Antibody Fv substitutions against 25S rRNA adenine-N(1) methyltransferase

The target is 25S rRNA adenine-N(1) methyltransferase from Saccharomycetales, possibly a single domain of it.

Target sequence: MILQQDFMKRDLPKSDKEKYNLISCSLVLNFVPSHEERGQMLKRITQFLKKPVASIDKSQQLRLLSSLFLVLPLPCVTNSRYLDKEHLQKIMKSLGFTQTFYHEAKKVAYWIFDWDGKIQRNASFTKKELHSGSNRNNFCITL

Starting Fv, with heavy chain (HC) and light chain (LC) each numbered sequentially: VH: EVQLQQSGAELVRPGALVKLSCKASGFIFSYATIHWVKQRPEQGLELIGWIKALNGKTIYDPKFQDKASITADTSSNTAYLQLSSLTSEDTAVYYCARKYRFYLDYWGQGTTLTVSS VL: DIKMTQSPSSMSASLGESVTITCKASRDIQLYVSWYQQKPWKSPKTLIYYLDDLADGVPSRFSGSGSGQDYSLTISSLESDDTATYYCLQGDSKLSTFGSGTKLELK

All structures and binding effects described here, however plausible, are computed predictions and have not been measured.

The first candidate, HC Y31A, is predicted to leave the stability of the complex about unchanged. In CDR-H1, HC Tyr31 rests against Leu62 in a target loop, whereas alanine only grazes the target's Gln61. HC Arg101 gains a contact with the target's Thr98. The aromatic ring appears dispensable, and the starting design remains the template.

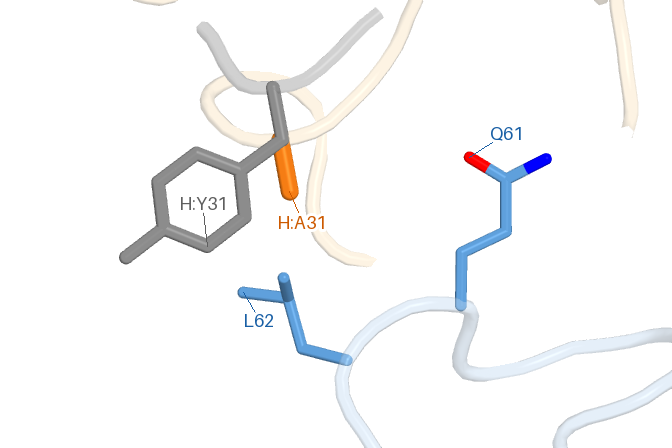
HC Y31A beside target Gln61 and Leu62, with the old side chain in gray, the new one in orange and target residues in blue. Throughout, dashed lines are the polar contacts of just the one model drawn; the text follows the consensus of the predictions, so the two can differ.

LC Y50E, in CDR-L2, is predicted to destabilize the complex. LC Tyr50 lies against the target's Lys93 and Thr98 and hydrogen-bonds to Gln89 and the Gln99 backbone, while its own backbone bonds to Lys93. With glutamate the Fv shifts, leaving this position only a backbone hydrogen bond to the target's Lys118. HC Phe102 moves against target Lys93 and Thr98, but the salt bridge from HC Arg101 to target Asp114 breaks. A flexible acid probably cannot replace a ring that supplies both a broad surface and a hydroxyl.

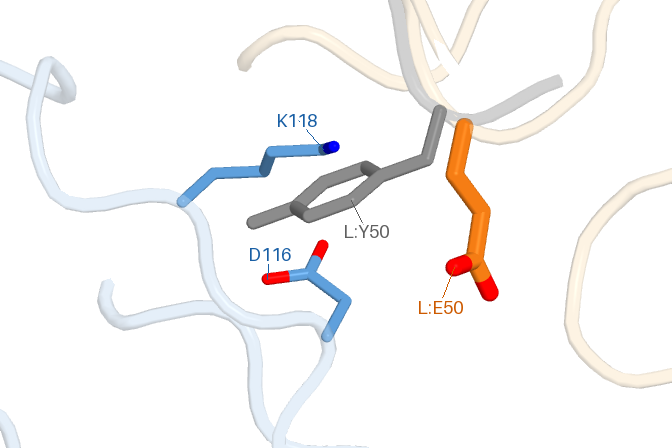
LC Y50E with target Asp116 and Lys118, the old binder overlaid on the new pose.

A large destabilization is predicted for LC L31D. In CDR-L1, LC Leu31 sits against Glu86, Gln89 and Lys90 on a target helix, and the aspartate variant yields no reliable binding arrangement. Leucine likely covers the aliphatic parts of these side chains, while aspartate would offer less surface and bring a negative charge near Glu86.

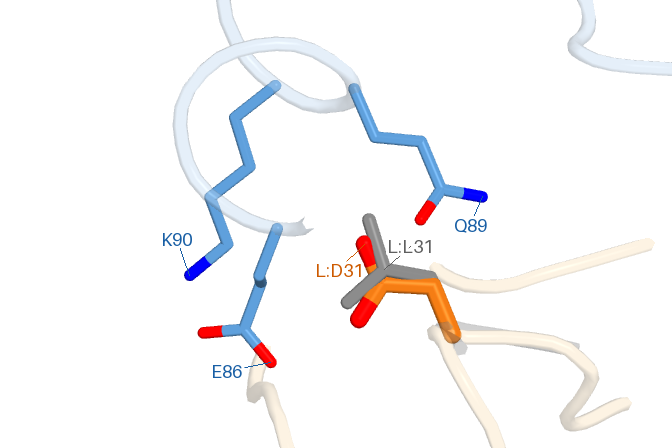
LC L31D, superimposed on the earlier design's pose, with target Glu86, Gln89 and Lys90.

HC Y31L is predicted to stabilize the complex and becomes the template. Like alanine, leucine gives up the tyrosine's contact with target Leu62 and only brushes Gln61, so its own contacts do not explain the gain. Elsewhere, HC Tyr106 forms a hydrogen bond to the backbone of target Lys58, and LC Tyr32 adds one to the side chain of target Gln99. The benefit may be indirect, arising from how the Fv settles.

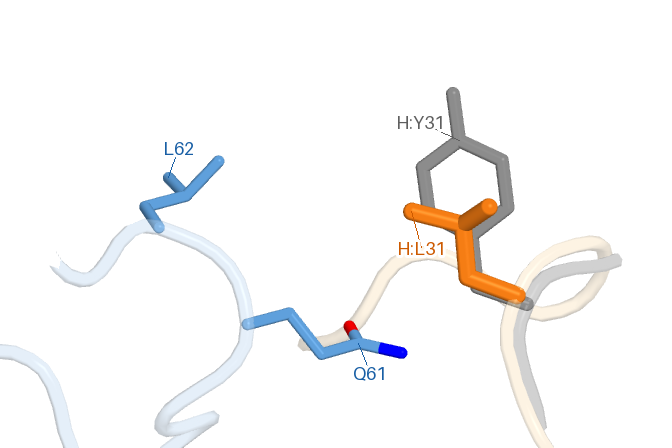
HC Y31L next to target Gln61 and Leu62.

With LC Y50V, the prediction is a strongly destabilized complex. Valine keeps the backbone hydrogen bond to target Lys93 but loses the tyrosine's packing and its bonds to Gln89 and Gln99. LC Tyr32 also loses its new bond to the target's Gln99 side chain. Hydrophobicity alone seems insufficient here without the reach and polar tip of tyrosine.

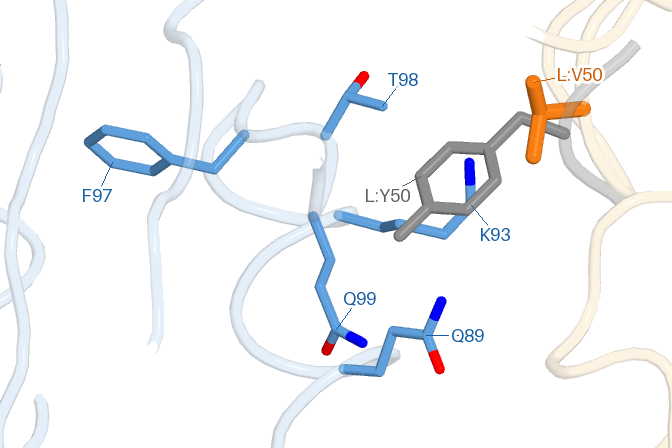
LC Y50V among target Gln89, Lys93, Phe97, Thr98 and Gln99.

The candidate HC A32S/LC Q30M is predicted to stabilize the complex, and both substitutions pass into the template. HC residue 32 scarcely reaches target Gln61 as either alanine or serine. LC Met30 retains the glutamine's backbone hydrogen bond to target Gln89 and adds packing against Lys85 and Glu86, as suits a long nonpolar side chain lying along a helix. LC Tyr32 gains a hydrogen bond to target Gln89, while those from HC Tyr106 to target Lys58 and from LC Gly66 to target Lys90 disappear. The methionine is a plausible contributor, but neither substitution is tested alone.

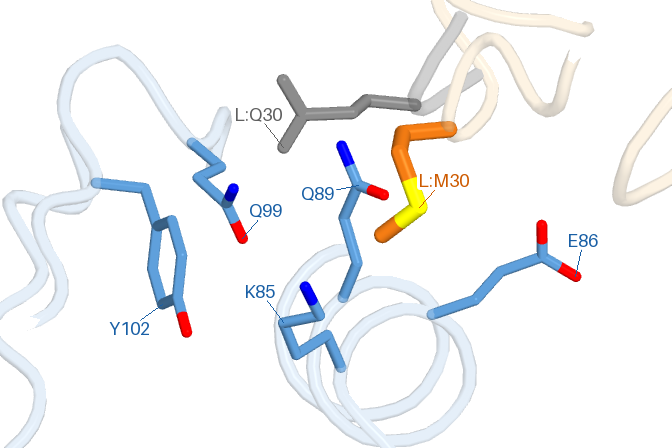
LC Q30M with target Lys85, Glu86, Gln89, Gln99 and Tyr102.

HC F27T/R101L is predicted to destabilize the complex severely. In the template, HC Phe27 packs against target Gln61, whereas threonine makes only a glancing contact with Ser59. HC Arg101, in CDR-H3, lies across Thr98 and Thr100 on a target strand and forms a salt bridge with Asp114. Leucine keeps just the Thr100 contact. Losing the charge pair is probably costly, although its effect cannot be separated from that of losing the ring.

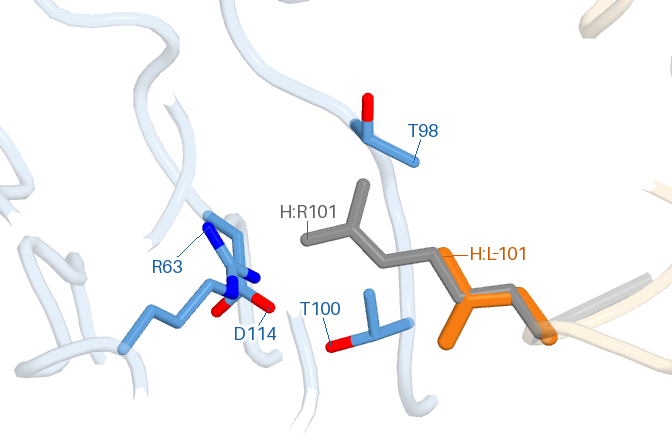
HC R101L with target Arg63, Thr98, Thr100 and Asp114.

No appreciable change in stability is predicted for HC L31W. Tryptophan packs against target Gln61, which leucine hardly reaches, and the bond from HC Tyr106 to the target's Lys58 backbone returns. These added contacts bring no evident benefit, so the template keeps leucine.

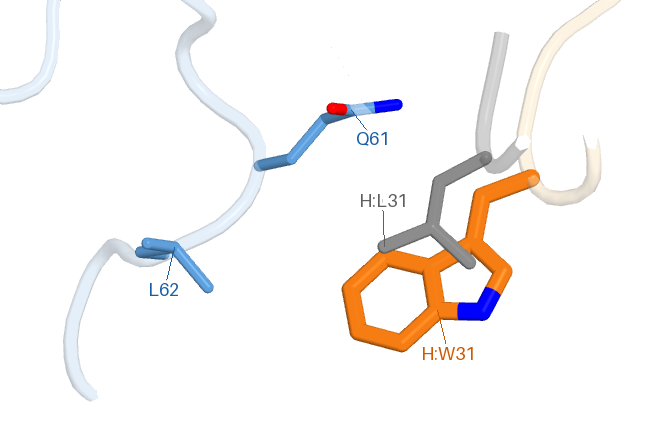
HC L31W beside target Gln61 and Leu62.

HC I28N/R98K is predicted to destabilize the complex. HC Ile28 packs on target Leu62 and bonds through its backbone to Gln61, while HC Arg98 hydrogen-bonds to the target's Ser59 backbone. Both replacements merely skim Gln61. HC Leu31 picks up target Leu62, but HC Val2 and HC Tyr100 lose their packing on target Ser59 and Gln60, respectively. The hold on this loop seems to loosen, since asparagine is a poor partner for leucine and lysine lacks arginine's branched hydrogen-bonding group. Either substitution could be responsible.

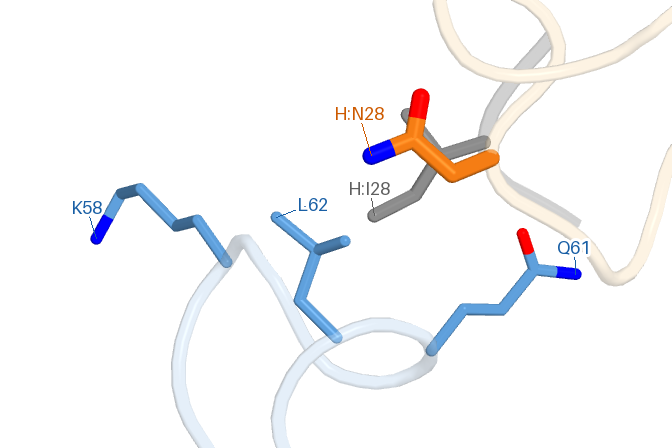
HC I28N with target Lys58, Gln61 and Leu62.

For HC Y103P/LC Y50K, the predicted destabilization is large, and no dependable pose emerges. HC Tyr103 has only marginal contact with target Gln60, but proline could distort CDR-H3. Lysine removes the well-connected LC Tyr50 ring and would put a positive charge near target Lys93. The result agrees with the other replacements of LC Tyr50, though the proline may contribute.

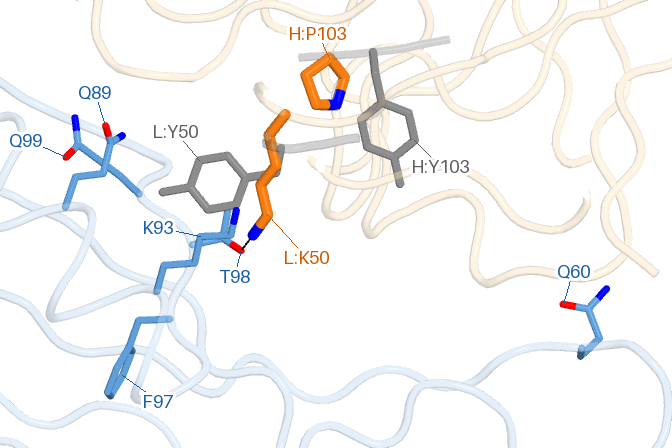
LC Y50K and HC Y103P with target Gln60, Gln89, Lys93, Phe97, Thr98 and Gln99.

HC Y100D/LC L51V is predicted to destabilize the complex markedly. HC Tyr100 packs on target Gln60, while aspartate only approaches Arg63 and forms no salt bridge. LC Leu51 rests on target Lys93, which the shorter valine no longer contacts steadily. HC Arg101 also loses target Thr98 and Asp114, and LC Tyr50 stops packing on target Gln89. Shortening these side chains together appears to unsettle their neighbours.

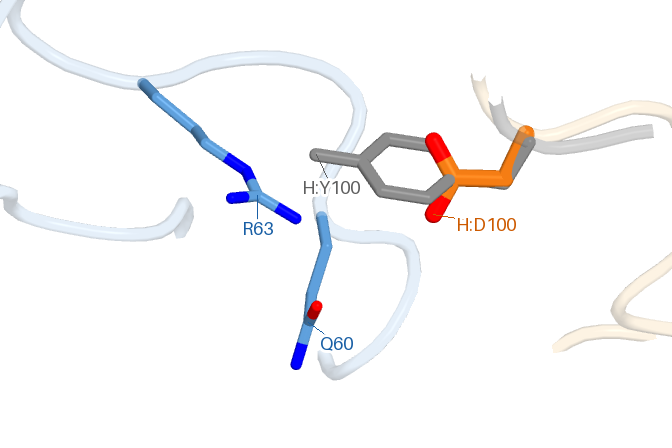
HC Y100D near target Gln60 and Arg63.

LC D53E is predicted to have little effect on stability, and the template stays as it is. Aspartate and glutamate each form a salt bridge with target Lys93, whose flexible side chain can presumably accommodate either length.

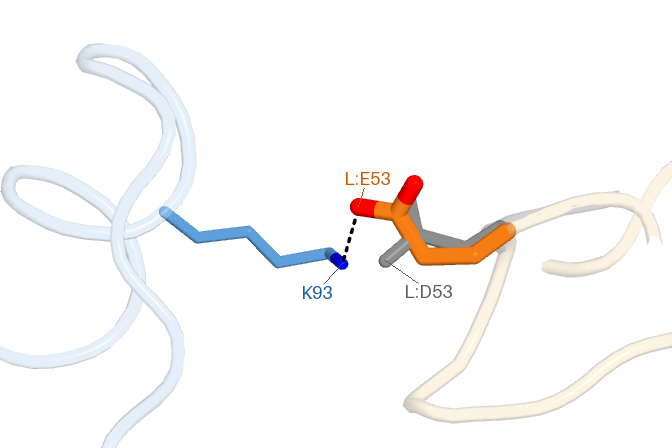
LC D53E with target Lys93.

The complex is predicted to be greatly destabilized by HC F27N/LC Y32L. Asparagine loses the packing of HC Phe27 on target Gln61. Leucine, with no polar group on its side chain, loses the hydrogen bonds from LC Tyr32 to target Gln89 and Gln99. The Fv shifts, and HC Val2, HC Ile28 and HC Arg98 lose their contacts with target Ser59 or Gln61. New contacts with the target's Arg63 and Trp115 apparently do not compensate. Both rings may help seat the Fv, but their separate contributions are unknown.

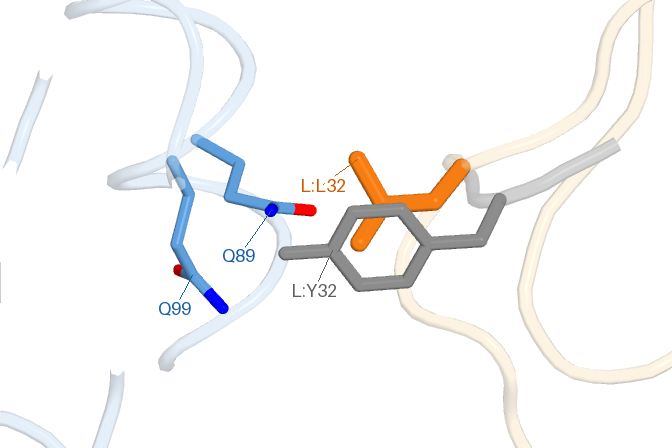
LC Y32L with target Gln89 and Gln99.

HC R101K/LC D53S is predicted to destabilize the complex. Lysine preserves the arginine's salt bridge to target Asp114 and its contact with Thr100, but loses Thr98. Serine turns the LC Asp53 salt bridge with target Lys93 into a hydrogen bond. The cost could come from giving up arginine's broader surface, the negative charge, or both.

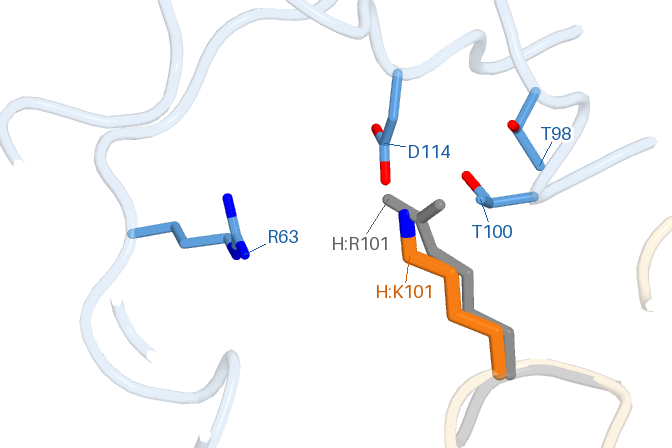
HC R101K with target Arg63, Thr98, Thr100 and Asp114.

Destabilization is the prediction for HC Y100F/F102D. HC Phe100 packs on target Gln60 as tyrosine does, suggesting that the ring provides this contact. HC Phe102 only lightly touches target Gln99, and aspartate makes no consistent contact. Yet HC Arg101 loses target Thr100, and LC Tyr32 loses its bonds to the target's Gln89 and Gln99 side chains. HC Phe102 may support these residues, though an effect of the missing hydroxyl cannot be excluded.

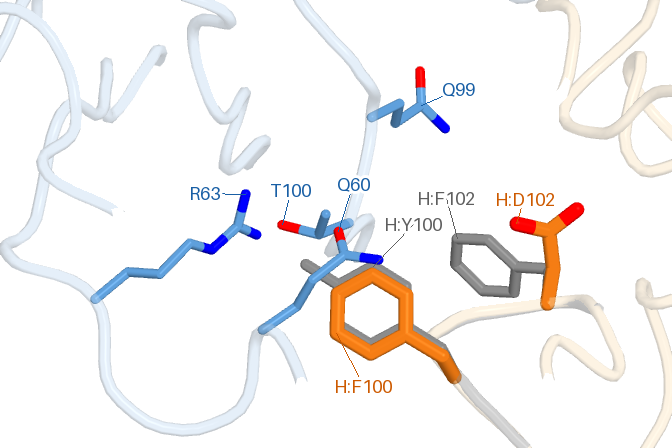
HC Y100F/F102D with target Gln60, Arg63, Gln99 and Thr100.

The best design overall carries HC Y31L/A32S and LC Q30M. It is predicted to form a more stable complex than the starting Fv, with a confidently modelled interface.

Final sequence: VH: EVQLQQSGAELVRPGALVKLSCKASGFIFSLSTIHWVKQRPEQGLELIGWIKALNGKTIYDPKFQDKASITADTSSNTAYLQLSSLTSEDTAVYYCARKYRFYLDYWGQGTTLTVSS VL: DIKMTQSPSSMSASLGESVTITCKASRDIMLYVSWYQQKPWKSPKTLIYYLDDLADGVPSRFSGSGSGQDYSLTISSLESDDTATYYCLQGDSKLSTFGSGTKLELK

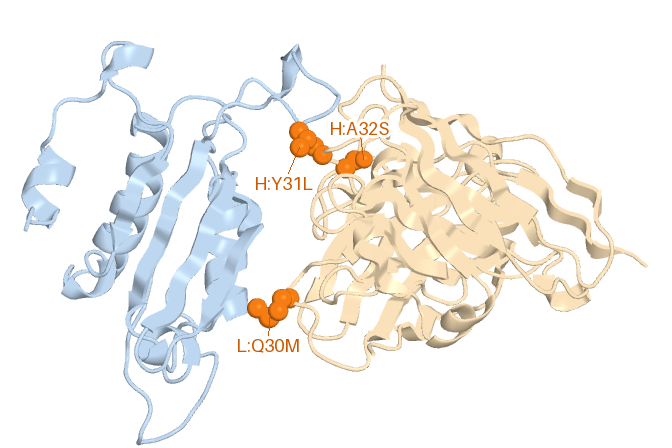
The whole final complex, with the target in pale blue, the binder in pale orange and side chains that differ from the start as orange spheres.

The predictions favor a light chain that covers the target's helix from Lys85 to Lys93 and the nearby Thr98 and Gln99. The clearest preferences are for LC Tyr50, which combines packing with hydrogen bonding, and nonpolar LC Leu31. Evidence from paired substitutions also supports LC Met30, LC Tyr32 and LC Leu51. LC Asp52 and an acid of either length at LC 53 complement target Lys93.

On the heavy chain, the predictions favor HC Arg101 reaching across the target's strand threonines to Asp114, and HC Phe27, HC Ile28, HC Arg98 and a ring at HC 100 against the target's Ser59 to Leu62 loop, all on evidence from pairs. HC 31 is tolerant, with leucine preferred to the original tyrosine and tryptophan offering nothing further. The predictions argue against shrinking the packing side chains or replacing them with charged ones, above all at LC 31 and LC 50, even where the target surface looks polar.